# Mutating a minibinder against a sulfur carrier protein

The starting design is a 76-residue minibinder that lays its second and third helices across strands and loops of its target, the molybdopterin synthase sulfur carrier subunit from Gammaproteobacteria.

Starting design: GISRRRARVTRRALRILLRDLPEFYRIVRSLSRRFARAERRSPRAAQRVFRAILEILEFLNEQNPDLIADEIRQLQ

Target: MIRVFLPSQLDDYTDRVRELEMELSAEEGKLLVLADVIAELERRYKGVAFRIVDEHGNIRRHIAMFVGDTMVRTLDAPLTGNSRVQIVGALSGG

Modelled complex:
Amino acid sequence: MIRVFLPSQLDDYTDRVRELEMELSAEEGKLLVLADVIAELERRYKGVAFRIVDEHGNIRRHIAMFVGDTMVRTLDAPLTGNSRVQIVGALSGG
Amino acid sequence: GISRRRARVTRRALRILLRDLPEFYRIVRSLSRRFARAERRSPRAAQRVFRAILEILEFLNEQNPDLIADEIRQLQ
């Protein structure tokens, strides 16, 4: 089970769900990546992906994503079926 | 020396985060505990954990330059 923690900026999309679990598996010989988590979030909560990733696949400027305790910069960051993913918004007005 | 300064400055950053950015506080606190443990095992492991802390603080400084700039300078 992958555990995912969501920022309050997504509350309107997730009906205030802030913690959830996913069961994801990669095909044999392939890696699970952060993009797979984002795709599952979008499947569950339509419109949520665009709030945290732009149209080019880049994590938005005011969003930090973590696999475990390591901040990652791209959606191709690897993870396992038991990874913890944290999506956190910075408190920036600008 | 350097280890104590890093711990002291990280604790100051944690106080600021607890006040203003509690989600980041939890992550940095977890890393700070791992840093203390890693120091007893391996300088390389400790350095990797400390760099993870710095990356977060630098990201936050980009978002709000007045929040933790002094702490970042002292850790570099």

Binder residues F24, I27, I56 and F59 cover a hydrophobic patch that includes the target's A64, F66, M71 and V88. Binder R34 forms a salt bridge with target D69, and binder Q63 hydrogen-bonds to target R61 and H62. All structures and binding changes here are computed predictions, not measurements.

## A52L

Binder A52, in helix 3, has no steady contact with the target. Leucine is predicted to make the binder neither more nor less sticky. It only grazes target D69 and T70, probably burying too little surface to matter, and is not kept.

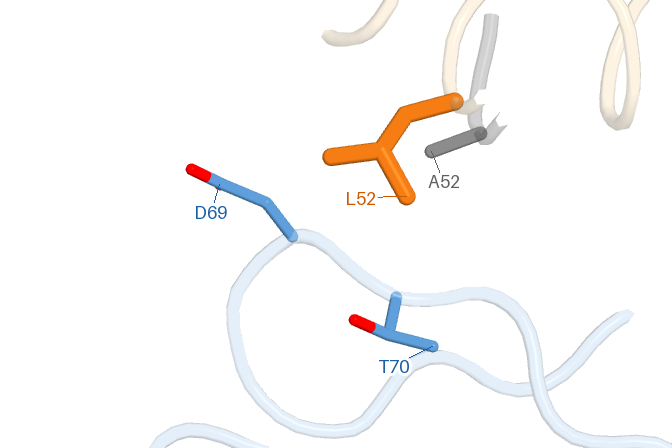
A52L near target D69 and T70, with the old side chain gray, the new one orange and target residues blue. Dashes in these pictures mark polar contacts in a single prediction; only those that persist from model to model count as bonds in the text.

## L21A

Binder L21 sits in a loop against target L91. With alanine, the predicted outcome is essentially no change in affinity. The contact disappears, suggesting that it contributes little. The starting design remains the best design so far.

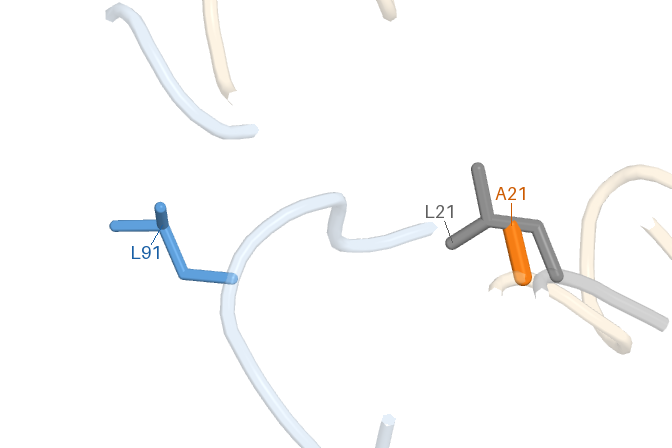
L21A beside target L91.

## I27L

Binder I27, in helix 2, rests on the target's strand residues F66 and Q86. The I27L mutant is expected to bind less avidly. Leucine keeps F66 but loses Q86, and binder F24 leaves target F66. Since the side chains are isomers, the position of the branch probably matters.

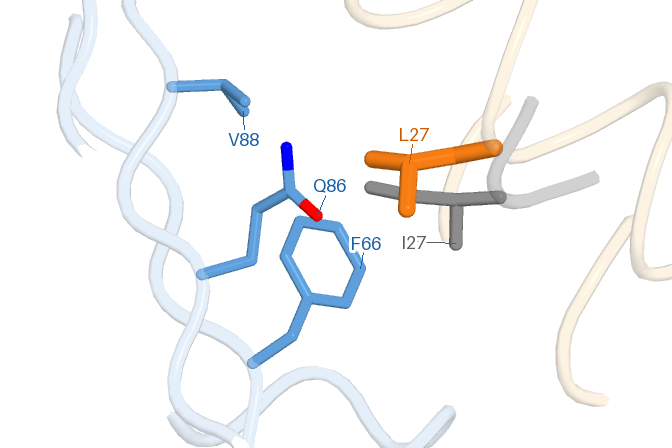
I27L with target F66, Q86 and V88.

## L21F/I56M/F59Y

This candidate changes binder L21, on target L91, and two helix 3 residues: I56, on target F66, and F59, on target A64, M71 and A90. Together the mutations weaken predicted binding. The binder cannot be placed reliably, so contacts cannot explain the loss.

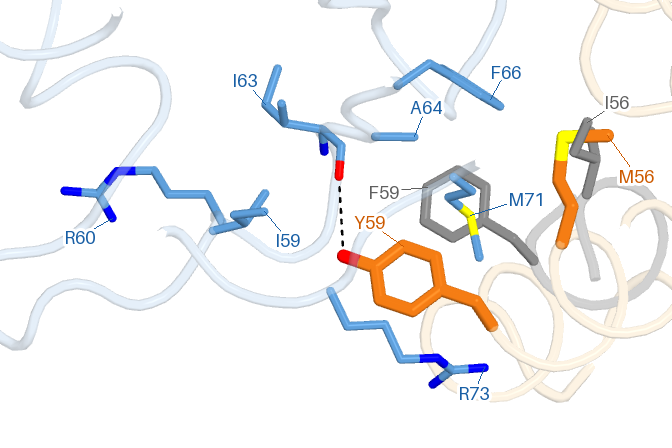
F59Y and I56M with target residues including I63, A64, F66 and M71.

## E23Q/L60V/N64Y

Binder E23, in helix 2, touches target V88, while the binder's L60 in helix 3 and N64 in the following loop have no steady target partners. The mutations make the binder stickier in the prediction, and all three carry forward.

Q23 retains target V88 and hydrogen-bonds to the backbone of target G89. Y64 bonds to the backbone of target A90, while V60 stays out of contact. The new bonds may secure this target loop, although no mutation can be credited alone.

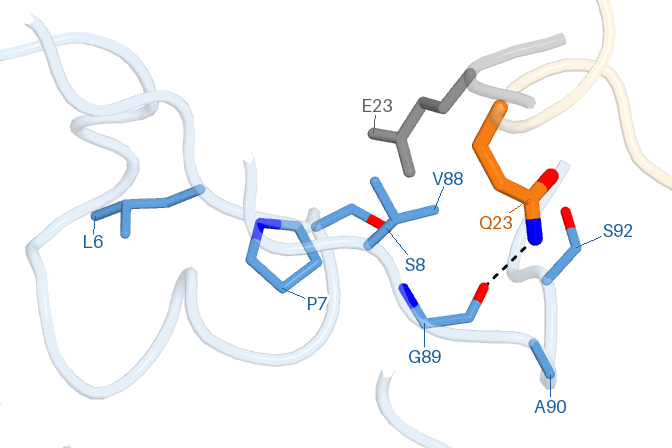
E23Q with target residues including V88, G89 and A90.

## F59W

Binder F59 now lies against target I63, A64 and M71. For tryptophan, the predicted outcome is a gain of affinity, and it is kept. The larger ring also reaches target H62 and A90. Elsewhere, binder R26 meets target F5 and binder S30 hydrogen-bonds to target D69, although binder F24 loses target A64. The benefit may therefore come partly from adjustments across the interface.

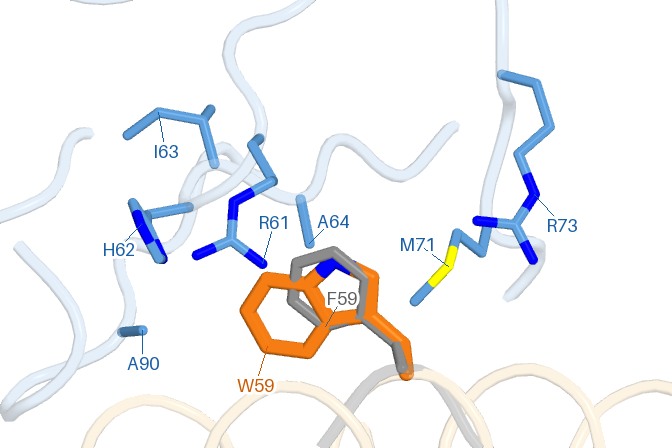
F59W with target residues including H62, I63, A64, M71 and A90.

## R26V/W59V

Binder R26, in helix 2, touches target F5, and binder W59 spans the patch around target A64. The double valine mutant is expected to bind far less avidly than the best design so far. No dependable binding geometry emerges. Valine may be too small to replace the ring, but the mutations' effects cannot be separated.

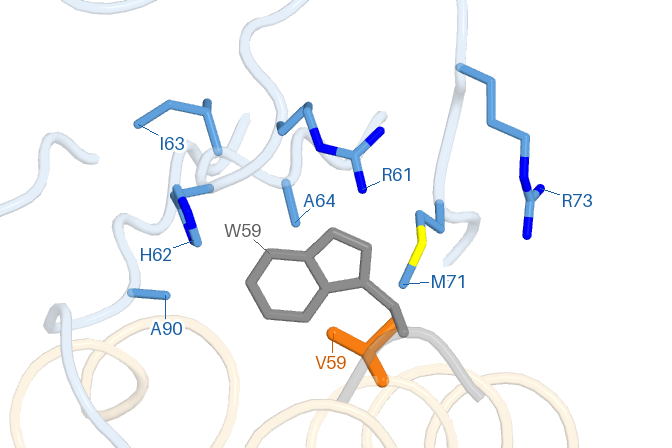
W59V with target residues including H62, A64 and M71.

## Q23E/R26K/L31R

Along the binder's helix 2, Q23 contacts target V88 and G89, R26 target F5, and L31 target D69. These mutations greatly weaken modelled binding. R31 gains a salt bridge and a backbone hydrogen bond with target D69, but the G89 bond and F5 contact vanish. The binder also shifts, losing hydrogen bonds from its S30 and Q63. The new charge pair apparently cannot offset the disruption.

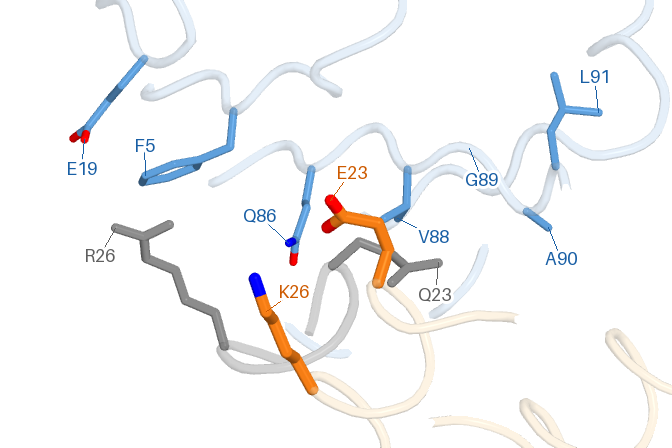
Q23E and R26K with target residues including F5, V88 and G89.

## I27F

Phenylalanine replaces binder I27 over target F66 and Q86. The binder is predicted to become far less sticky. The ring keeps F66 but loses Q86, while binder Q23 leaves target V88 and G89, and binder F24 leaves target F66. Helix 3 gains contacts, but the added bulk probably unseats helix 2.

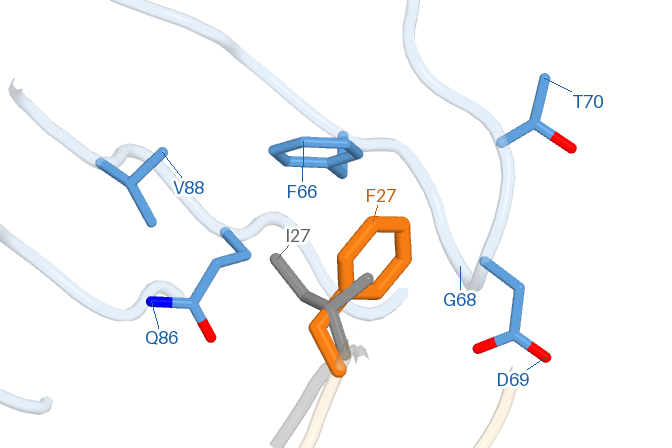
I27F with target residues including F66, Q86 and V88.

## E55P

Binder E55, in helix 3, only brushes target M71 and R73. The predicted outcome for proline is a gain of affinity, making this the best design so far. P55 brushes the same residues, so the contacts do not explain the gain. Proline usually destabilizes helices, which makes this result hard to generalize.

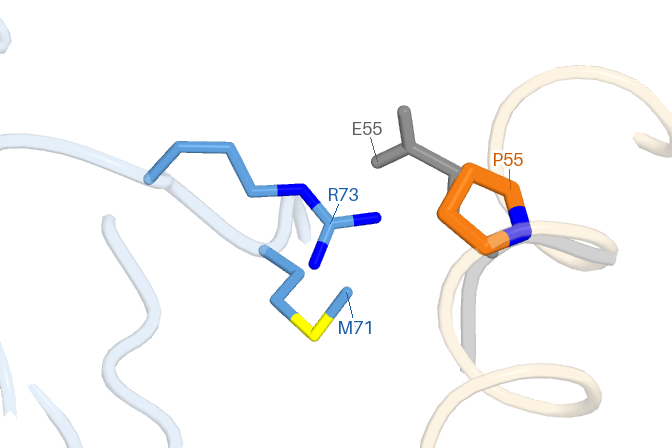
E55P near target M71 and R73.

## I27S

Serine now replaces binder I27 against target F66 and Q86. This mutant is expected to bind far less avidly. S27 touches target F66 and D69 and even hydrogen-bonds to Q86, but a small polar group probably cannot replace isoleucine's buried hydrophobic surface.

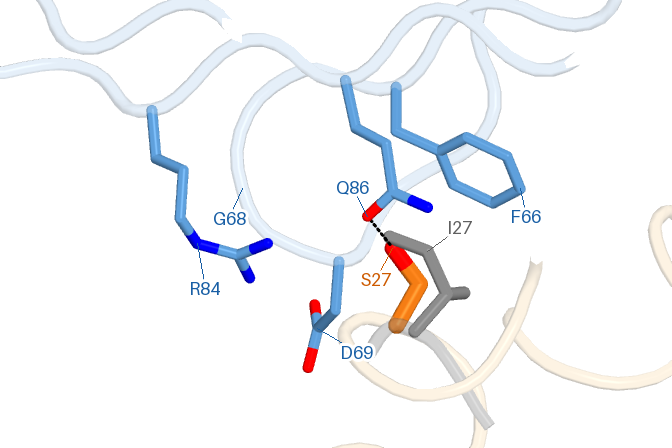
I27S with target residues including F66, D69 and Q86.

## F24Q

Binder F24, in helix 2, lies against target F66 and V88. Glutamine sharply weakens computed binding. It trades both contacts for a hydrogen bond to the backbone of target G89, and binder Q23 also loses V88. Again, a polar bond seems a poor substitute for nonpolar packing.

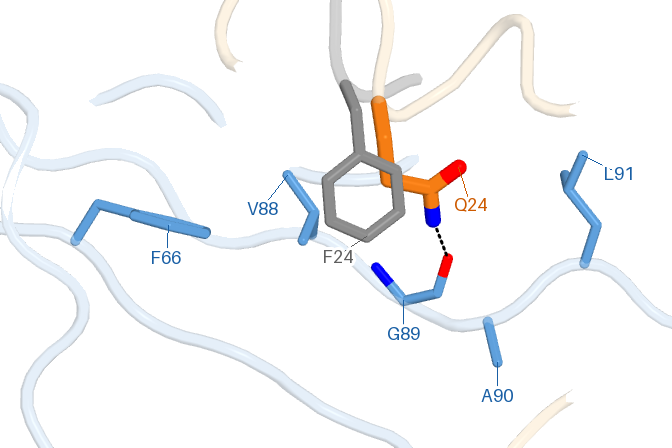
F24Q with target residues including F66, V88 and G89.

## F24I/L31R

This candidate replaces binder F24, on target F66 and V88, and binder L31, on target D69. It is predicted to be much less sticky. I24 keeps both partners and R31 bonds to the D69 backbone, but binder R26, I27 and S30 lose target F5, Q86 and D69, respectively. Either mutation could be disturbing how helix 2 sits.

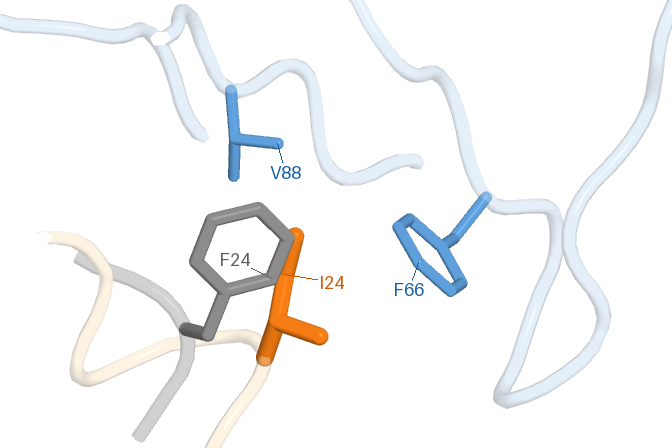
F24I with target F66 and V88.

## Q63M

Binder Q63, in helix 3, touches target A90 and hydrogen-bonds to the backbone of target R61. With methionine, predicted affinity is about unchanged, so glutamine stays. M63 lies against target R61, H62 and A90, and binder E62 gains a salt bridge to R61, perhaps compensating for the lost bond.

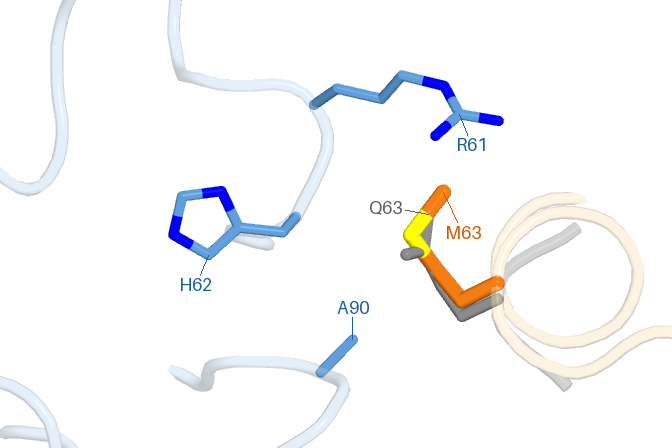
Q63M with target R61, H62 and A90.

## R26E/W59F/V60L

Binder R26 touches target F5, while binder V60 has no steady partner. Binder W59 covers the patch around target A64 and bonds to the backbone of target R61. The triple mutant is expected to bind far less avidly. E26 loses target F5, F59 loses target R61 and A90, and L60 remains out of contact. Binder Q23, F24 and S30 also lose contacts, suggesting that helix 2 loosens.

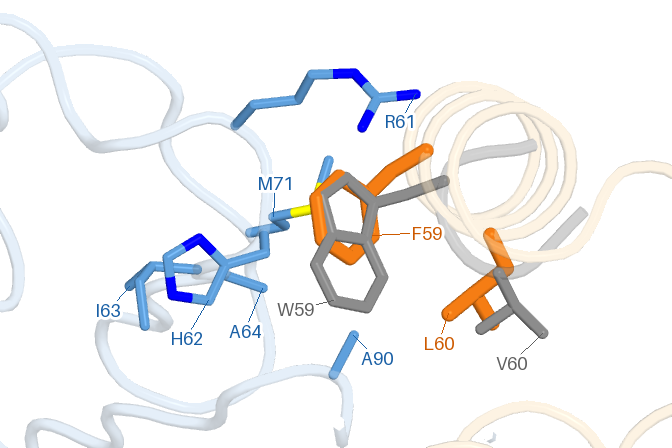
W59F and V60L with target residues including H62, I63, A64 and M71.

## R26A/I56M/Y64W

Binder R26 meets target F5, binder I56 meets target F66 and M71, and binder Y64 contacts target A90, L91 and G94. The mutations leave modelled binding about the same and are not kept. A26 grazes target Q86, M56 retains F66, and W64 retains A90. The F5 contact thus appears dispensable, at least in this combination.

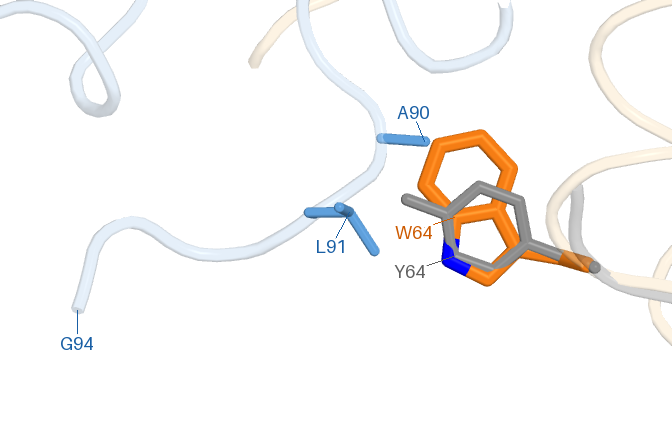
Y64W with target A90, L91 and G94.

## I56K

Lysine replaces binder I56 against target F66 and M71. The binder is predicted to be far less sticky. Its placement becomes uncertain, but a plausible cause is the cost of burying a charge against nonpolar side chains.

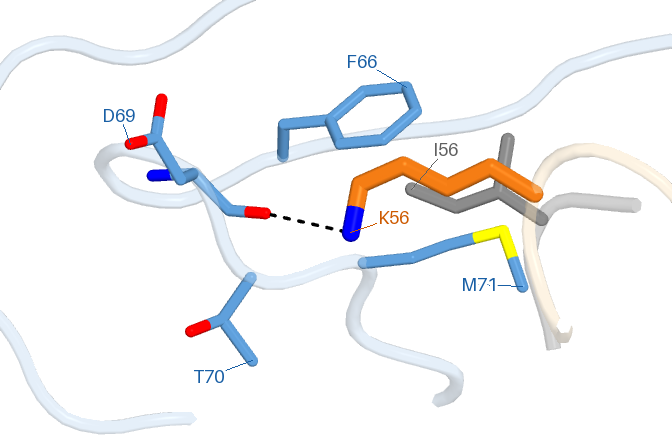
I56K with target F66, D69, T70 and M71.

## A52L/W59F

Binder A52 has no steady contact, whereas binder W59 reaches target R61 through A64, plus M71 and A90. The predicted outcome is a gain of affinity, and both mutations are kept.

L52 settles against target T70, F59 retains target H62, I63, A64 and M71, and binder P55 closes onto M71. Earlier, A52L alone was neutral and tryptophan outranked phenylalanine, so the benefit probably depends on the pairing or the surrounding sequence.

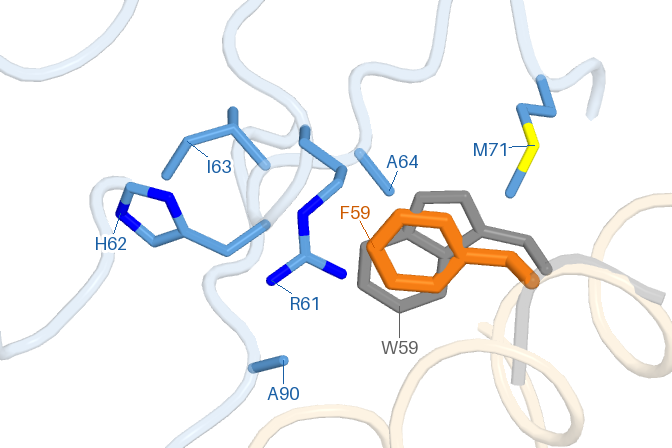
W59F with target residues including H62, I63, A64 and M71.

## The design with E23Q/A52L/E55P/L60V/N64Y

This last candidate is the best overall, with far better predicted binding than the start and a confidently modelled interface.

Final design: GISRRRARVTRRALRILLRDLPQFYRIVRSLSRRFARAERRSPRAAQRVFRLILPILEFVNEQYPDLIADEIRQLQ

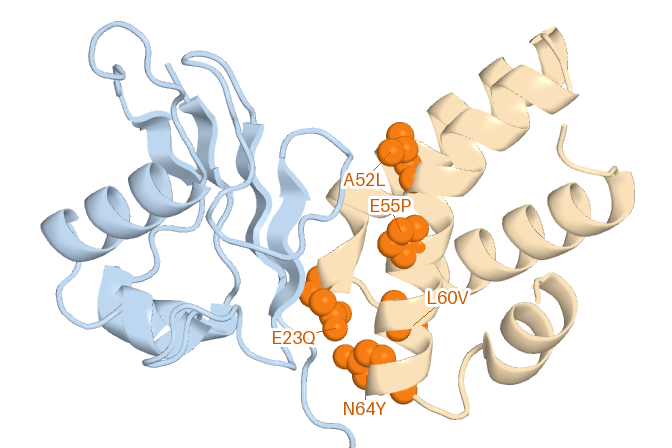
The final complex, with the target pale blue, the binder pale orange and side chains that differ from the start as orange spheres.

The predictions favor hydrophobic binder side chains over the target's A64, F66, M71 and V88: phenylalanine at 24, isoleucine at 27, a nonpolar residue at 56 and, depending on context, phenylalanine or tryptophan at 59. Position 27 is particularly selective, since leucine, phenylalanine and serine all fare worse.

Around this core, they favor binder Q23 and Y64, introduced together with V60, along target V88 to L91, and binder L52 and P55 beside target T70 and M71. The binder's S30, L31 and R34 engage target D69, while positions 21 and 63 tolerate the changes tried.

They disfavor polar or charged replacements at binder positions 24, 27 and 56, along with the combinations containing arginine at 31 or valine at 59. On this target, they tend to reward new hydrogen bonds only when the existing packing is largely preserved.